Q: The target is a SET domain-containing protein from Bradyrhizobium.

Target sequence: MLIVDTILKPDQFGGIGLFSPTHLPKDALVWIHNPIVDIAVTPEQYKALAPTFQALLDKHAYPRDHKANDGVVEYNADNARFMNHSSCPNTYQGDHCRIYTARDIKPGEELTCDYLSFDPSCDLSWNKEESPNVCAATV

Starting binder: GELYERFRRAQRRAMALVRELARERGLQGLERRIARRLMQRRIDEDDFDKDGPLIEKLSPEDAERLRALYREVAEAQAAWREEVAQ

Co-folded model of the target and the binder:
């Protein structure tokens, strides 16, 4: 779940990007896991969904538990699903899968993360605001 | 586990090559596409052909380097999934 103001704009590569309309200081919290917004979908639930929504999941969803290999995927119901990958990102994963700014973010700058930097041992708990066990900072 | 770390190393090597090629050829759209596939854990040899329009901008040698890394990621992922299934 994004906890800062963001806007969607075309990125430089023909997709949609997630942008900060304001300055964010270094180490600002920008994302936390929330099961109301960051939704798990089982293989059985996937099969019951409309083809148009299956296409959304195929584009935006990621494995909830990297080690379980149970076919459960998670997607962001907010604009967090539009955060793009960069090998030189301006965000990082901290404790409890929380996402922070890696440096000062200028107004109009795209927010990016390293999709491969997530630790699969990250603890996610359904009943806690801060301990998801799924790699969660993805678009 | 050892197989999981092998799989993660293969992913990082593939992304390092893609980053190199993207910088030299202005193919950063390719980097984002491959990173999304790796995140979704849906890499196999057939996925290489799905990126064809961007791959065609590479030299034959660079395209084969990238195809070989797709194969390595797919093989490492399959080995890790086999261990997890047991």

All structures and binding effects here are predictions, not measurements.

With the starting binder as the reference, which way would binding move if it acquired R19H, R32W, M39E and Q40L?

A: Sharply downward, most likely, with no reliable pose predicted. In the reference, R19 touches target S87, M39 lies against target Y62 and Y115, and Q40 hydrogen-bonds to the target backbone. R32 forms salt bridges with target D11 and E110, which tryptophan cannot do. No single mutation can be blamed.

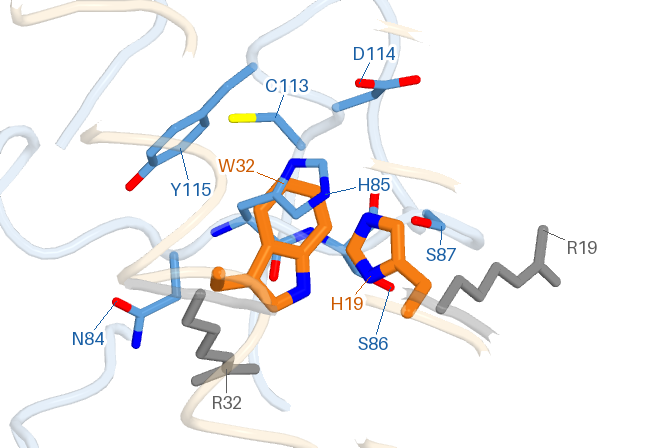
R32W and R19H are overlaid on the reference pose near target N84, H85 and S87, with old side chains gray, new ones orange and target residues blue. Only one of the repeated predictions is pictured each time, with dashes for its possible hydrogen bonds; the text goes by what most predictions agree on, which may be fewer bonds.

Q: Are R19A, E31D, L38F and R42M together harmful or helpful?

A: Very harmful, by prediction, leaving no trustworthy pose. E31, in the binder's second helix, hydrogen-bonds to target S87, and the shorter aspartate may not reach. But R19, L38 and R42 contact target S87, L116 and D58 respectively, so the cause could lie elsewhere.

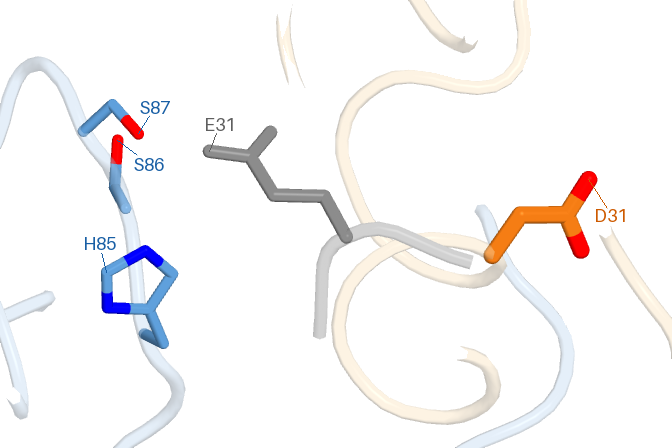
E31D is overlaid on the reference pose beside target H85, S86 and S87.

Q: Would you call E31A with R32Y affinity-enhancing, affinity-reducing or affinity-neutral?

A: Strongly affinity-reducing in the model, with no dependable placement. Alanine cannot make E31's hydrogen bond to target S87, and tyrosine lacks the charge that pairs R32 with target D11 and E110. Either loss could matter.

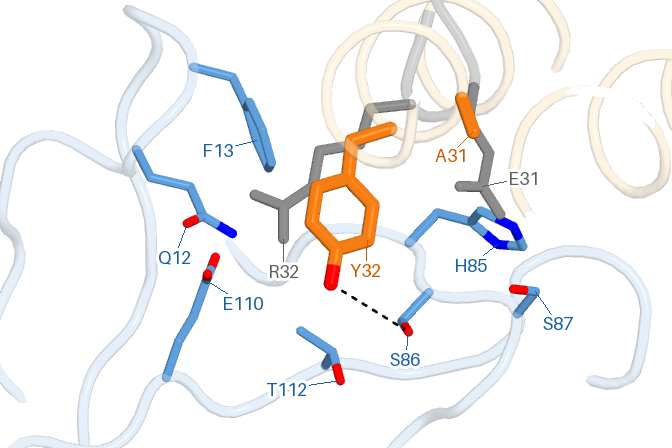
R32Y and E31A are shown with target F13, H85, S87 and E110.

Q: Any binding benefit from R81K?

A: Yes, a predicted benefit, and this mutant becomes the reference. In the binder's fourth helix, lysine rests on target N69 just as arginine does. Elsewhere, binder A35 gains contact with target Y115, Q40 bonds to the backbone of target A61, and R41 gives up a hydrogen bond to target H66 while gaining one to the backbone of D65. These adjustments may explain the gain.

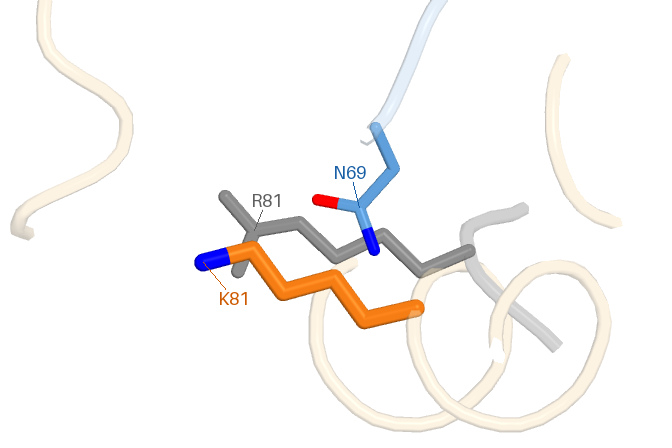
R81K is shown beside target N69.

Q: Suppose the reference acquires A35Y. Where does binding go?

A: Steeply downward, most likely, and the pose becomes uncertain. Binder A35 sits against target H85 and Y115. A much larger side chain may be hard to accommodate as this reference is docked.

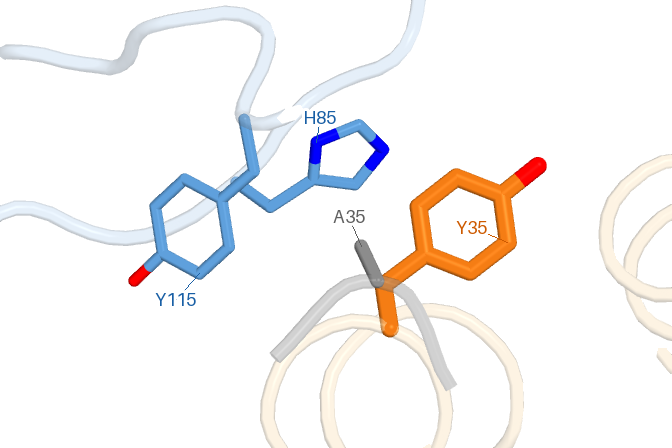
A35Y is shown with target H85 and Y115.

Q: Do R8S, R23Q, R32V and R36Q help or harm the complex?

A: They are predicted to harm it badly, with no reliable pose. Binder R8 only grazes the target and R23 has no lasting contact. R32's salt bridges and R36's packing on target Y115 are likelier losses, though the mutant also sheds considerable positive charge.

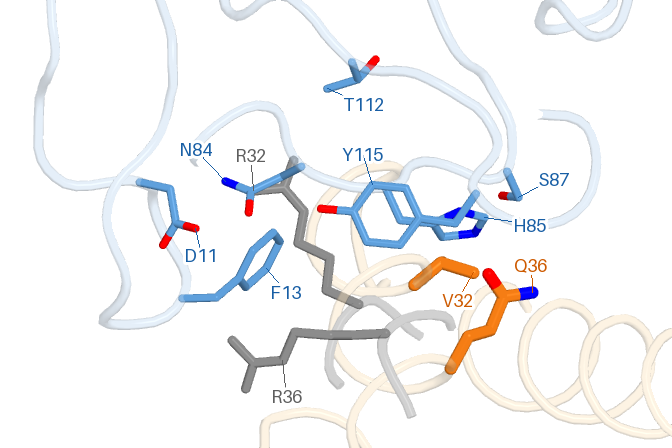
R32V and R36Q are overlaid on the reference pose near target D11, F13, N84 and Y115.

Q: How would you categorise R19Y with A35W?

A: As strongly affinity-reducing, by prediction, without a credible pose. Bulky rings replace binder R19, against target S87, and A35, against target H85 and Y115. Crowding is plausible, but the two effects cannot be separated.

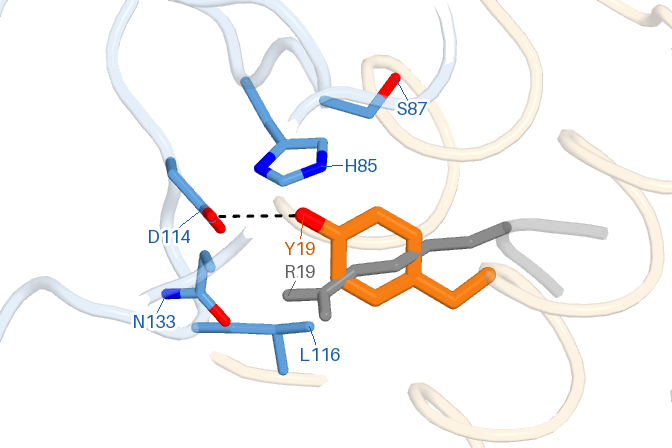
R19Y is shown near target S87, D114 and L116.

Q: Does binding gain anything from R36M?

A: No, it is a large predicted liability, and the model cannot place the binder with confidence. Binder R36 lies against target Y115. Methionine could also pack there, so arginine's charge or hydrogen bonding may matter, although that contact alone does not explain the result.

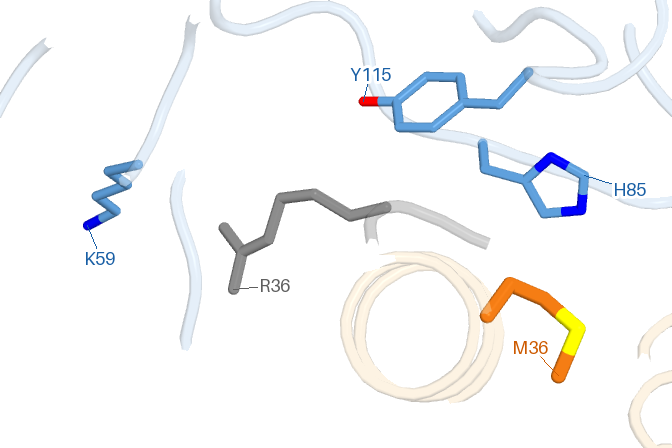
R36M is overlaid on the reference pose near target K59, H85 and Y115.

Q: If the reference takes on R32T and A35S, which way does binding move?

A: Far downward, most likely, again with no settled pose. Serine adds a hydroxyl near target H85 and Y115, while threonine cannot reproduce R32's salt bridges or easily match its packing on target F13 and N84. Both also favor helices less than the residues they replace.

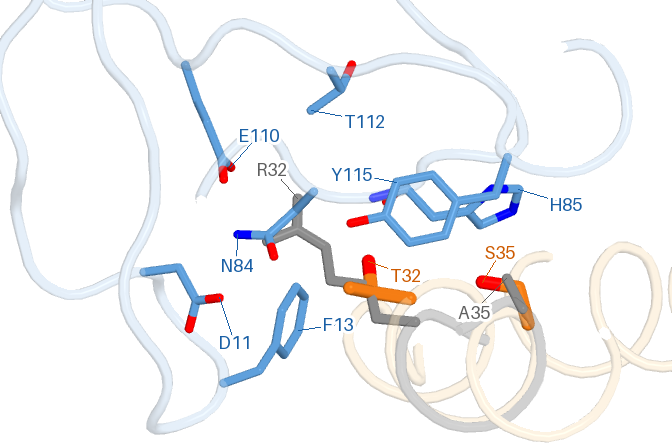
R32T and A35S are overlaid on the reference pose near target D11, H85, E110 and Y115.

Q: Is E31R harmful or helpful?

A: Very harmful in the prediction, which finds no convincing pose. Binder E31 packs against target H85 and hydrogen-bonds to both the side chain and backbone of S87. Arginine cannot accept hydrogen bonds as glutamate does. With aspartate and alanine also appearing in poor mutants, both length and chemistry probably count.

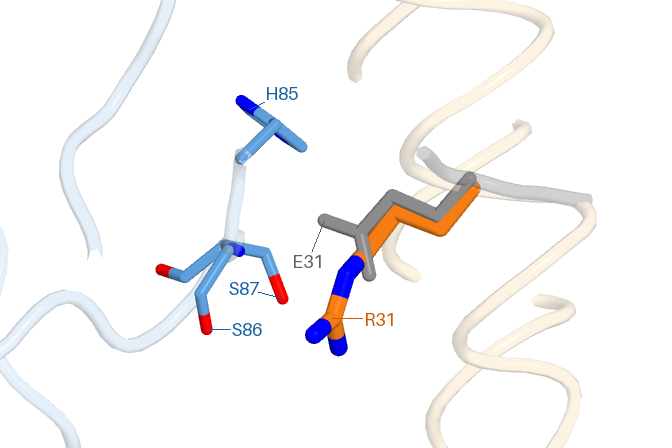
E31R is overlaid on the reference pose beside target H85, S86 and S87.

Q: Which category fits Q11V with R32D?

A: Strongly affinity-reducing, as modelled. Binder Q11 only brushes target L116, and valine makes no lasting contact. The binder adopts a different pose, with its D32 touching target F13 and S86 and hydrogen-bonding to S87. The salt bridges to target D11 and E110 are gone, as expected when an acid replaces their positive partner.

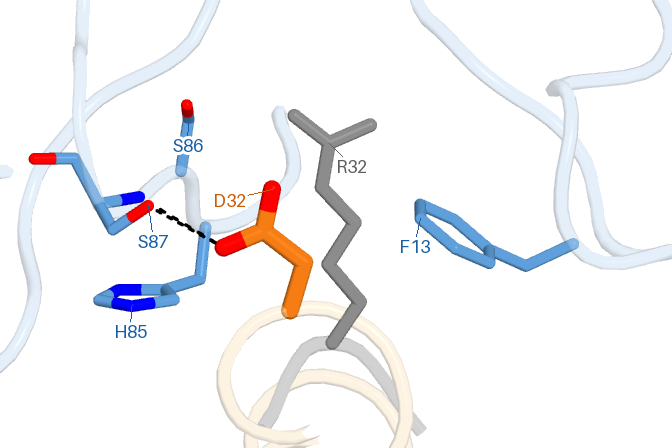
R32D is shown with target F13, H85, S86 and S87, with the old binder laid onto the new pose.

Q: Is there a binding benefit from R41H?

A: No predicted benefit and no harm, so the reference stays. R41, in a binder loop, packs on target P63 and H66 and bonds to the backbone of D65, H66 and A68. Histidine instead lies against target D58, A61 and V73, with a backbone-to-backbone hydrogen bond to D58. As the pose shifts, binder R36 gains bonds to target R81 and N84, while E31, R32 and L38 lose contacts. The exchange appears to be even.

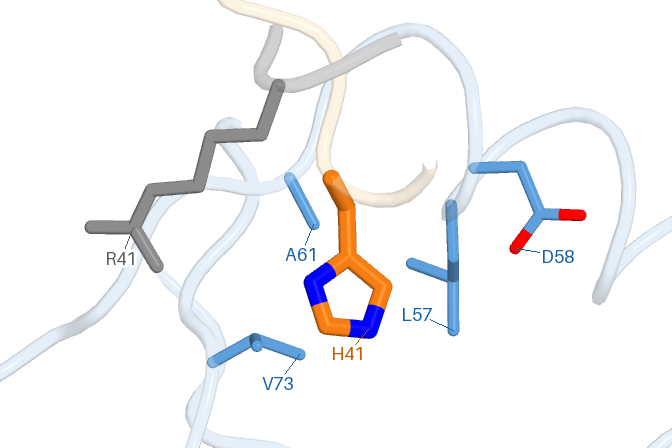
R41H is shown with target D58, A61 and V73, with the old binder laid onto the new pose.

Q: Where would R8F, Q40T, R42N and W80Q take binding?

A: Downward, most likely, with a shifted pose. Binder Q40's bonds to the backbone of target D58, K59 and A61 give way to simple packing on K59. Binder N42 still hydrogen-bonds to target D58 but loses the salt bridge. Binder Q80 trades packing on target K67 and A68 for a bond to N69, and binder F8 finds no stable partner. The loop's lost polar contacts are plausible culprits.

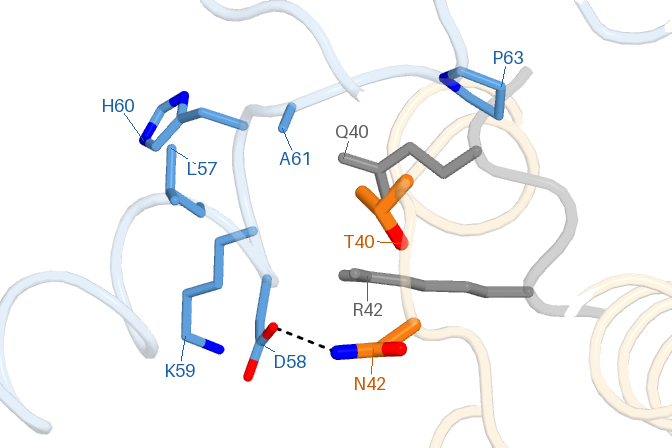
Q40T and R42N are shown with target D58, K59 and A61.

Q: Are Q28W and R41H together harmful or helpful?

A: Helpful, by prediction, and this mutant becomes the reference. The pose shifts, binder H41 again settles on target D58, A61 and V73, and binder R36 bonds to target N84. Since R41H alone is neutral, Q28W appears to make the difference, at least alongside histidine. Binder position 28 contacts target F13 before and after, and tryptophan may offer that ring a broader surface.

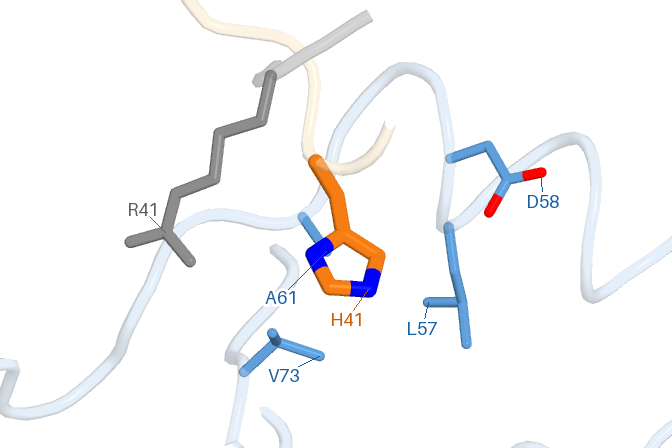
R41H is shown beside target L57, D58, A61 and V73, with the old binder laid onto the new pose.

Q: How would you classify Y4F with A35Y?

A: Strongly affinity-reducing, according to the model. Binder F4 keeps the contact with target H66 and adds K67. Binder Y35 touches target H85, as alanine does, while binder M15 loses H85. These modest changes do not explain so large a drop.

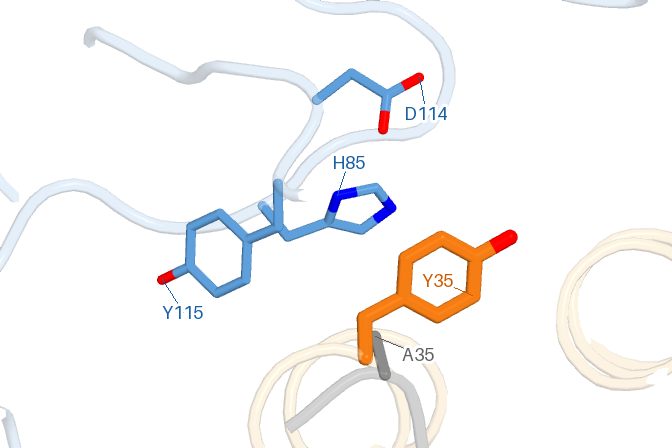
A35Y is shown with target H85, D114 and Y115, with the old binder laid onto the new pose.

Q: Any binding benefit from Y4F, A35Y, E45P and K81R?

A: Yes, a predicted benefit, and all four are carried forward. Binder F4 packs on target P63 and H66, and binder Y35 reaches target Y115 as well as H85. Binder K81 has no stable contact in the reference, whereas arginine forms a salt bridge with target D58. Binder R19 gains a salt bridge to target D114, and W28 moves from target F13 to S87. P45 makes no lasting contact but may stiffen the start of the binder's third helix. Together, E45P and K81R turn the preceding mutant's loss into a gain, though their shares are unknown.

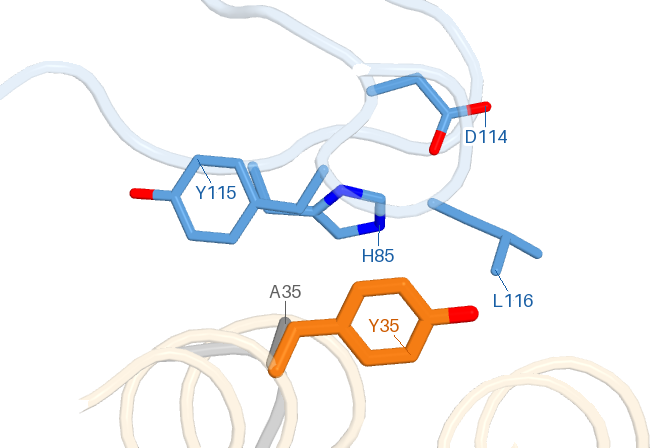
A35Y is shown with target H85, D114, Y115 and L116.

Q: Which design is best overall?

A: That last mutant, which has a confidently modelled interface and is predicted to bind far better than the start. It carries Y4F, Q28W, A35Y, R41H and E45P, with position 81 back to arginine.

Final binder: GELFERFRRAQRRAMALVRELARERGLWGLERRIYRRLMQHRIDPDDFDKDGPLIEKLSPEDAERLRALYREVAEAQAAWREEVAQ

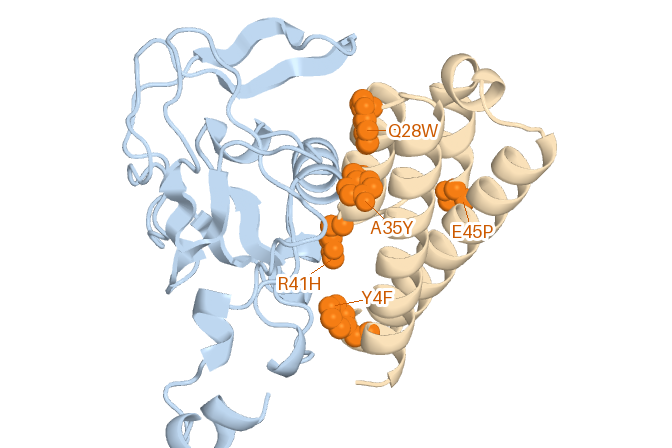
The final complex has the target in pale blue, the binder in pale orange and the side chains that differ from the start as orange spheres.

Q: What does this target want from a binder?

A: The predictions favor a polar core on the binder's second helix: glutamate at 31 for target H85 and S87, arginine at 32 for target D11 and E110, and arginine at 36, which ends up bonding to target R81 and N84. Every mutant altering these fares far worse, although only E31R and R36M isolate a position.

Around that core, the favored design sets binder M15, Y35 and M39 against target Y115, binder R19 against target D114, and binder W28 near target F13 or S87. Binder H41 and R42 hold the loop at target D58, joined by binder R81, while binder F4 and W80 cover target P63.

The predictions argue against reversing the charge at binder position 31 or 32, removing it at 36, or adding bulk at 35 in isolation. Tyrosine there is favored only in a mutant that also carries P45 and R81, so it needs judging together with the rest of the binder.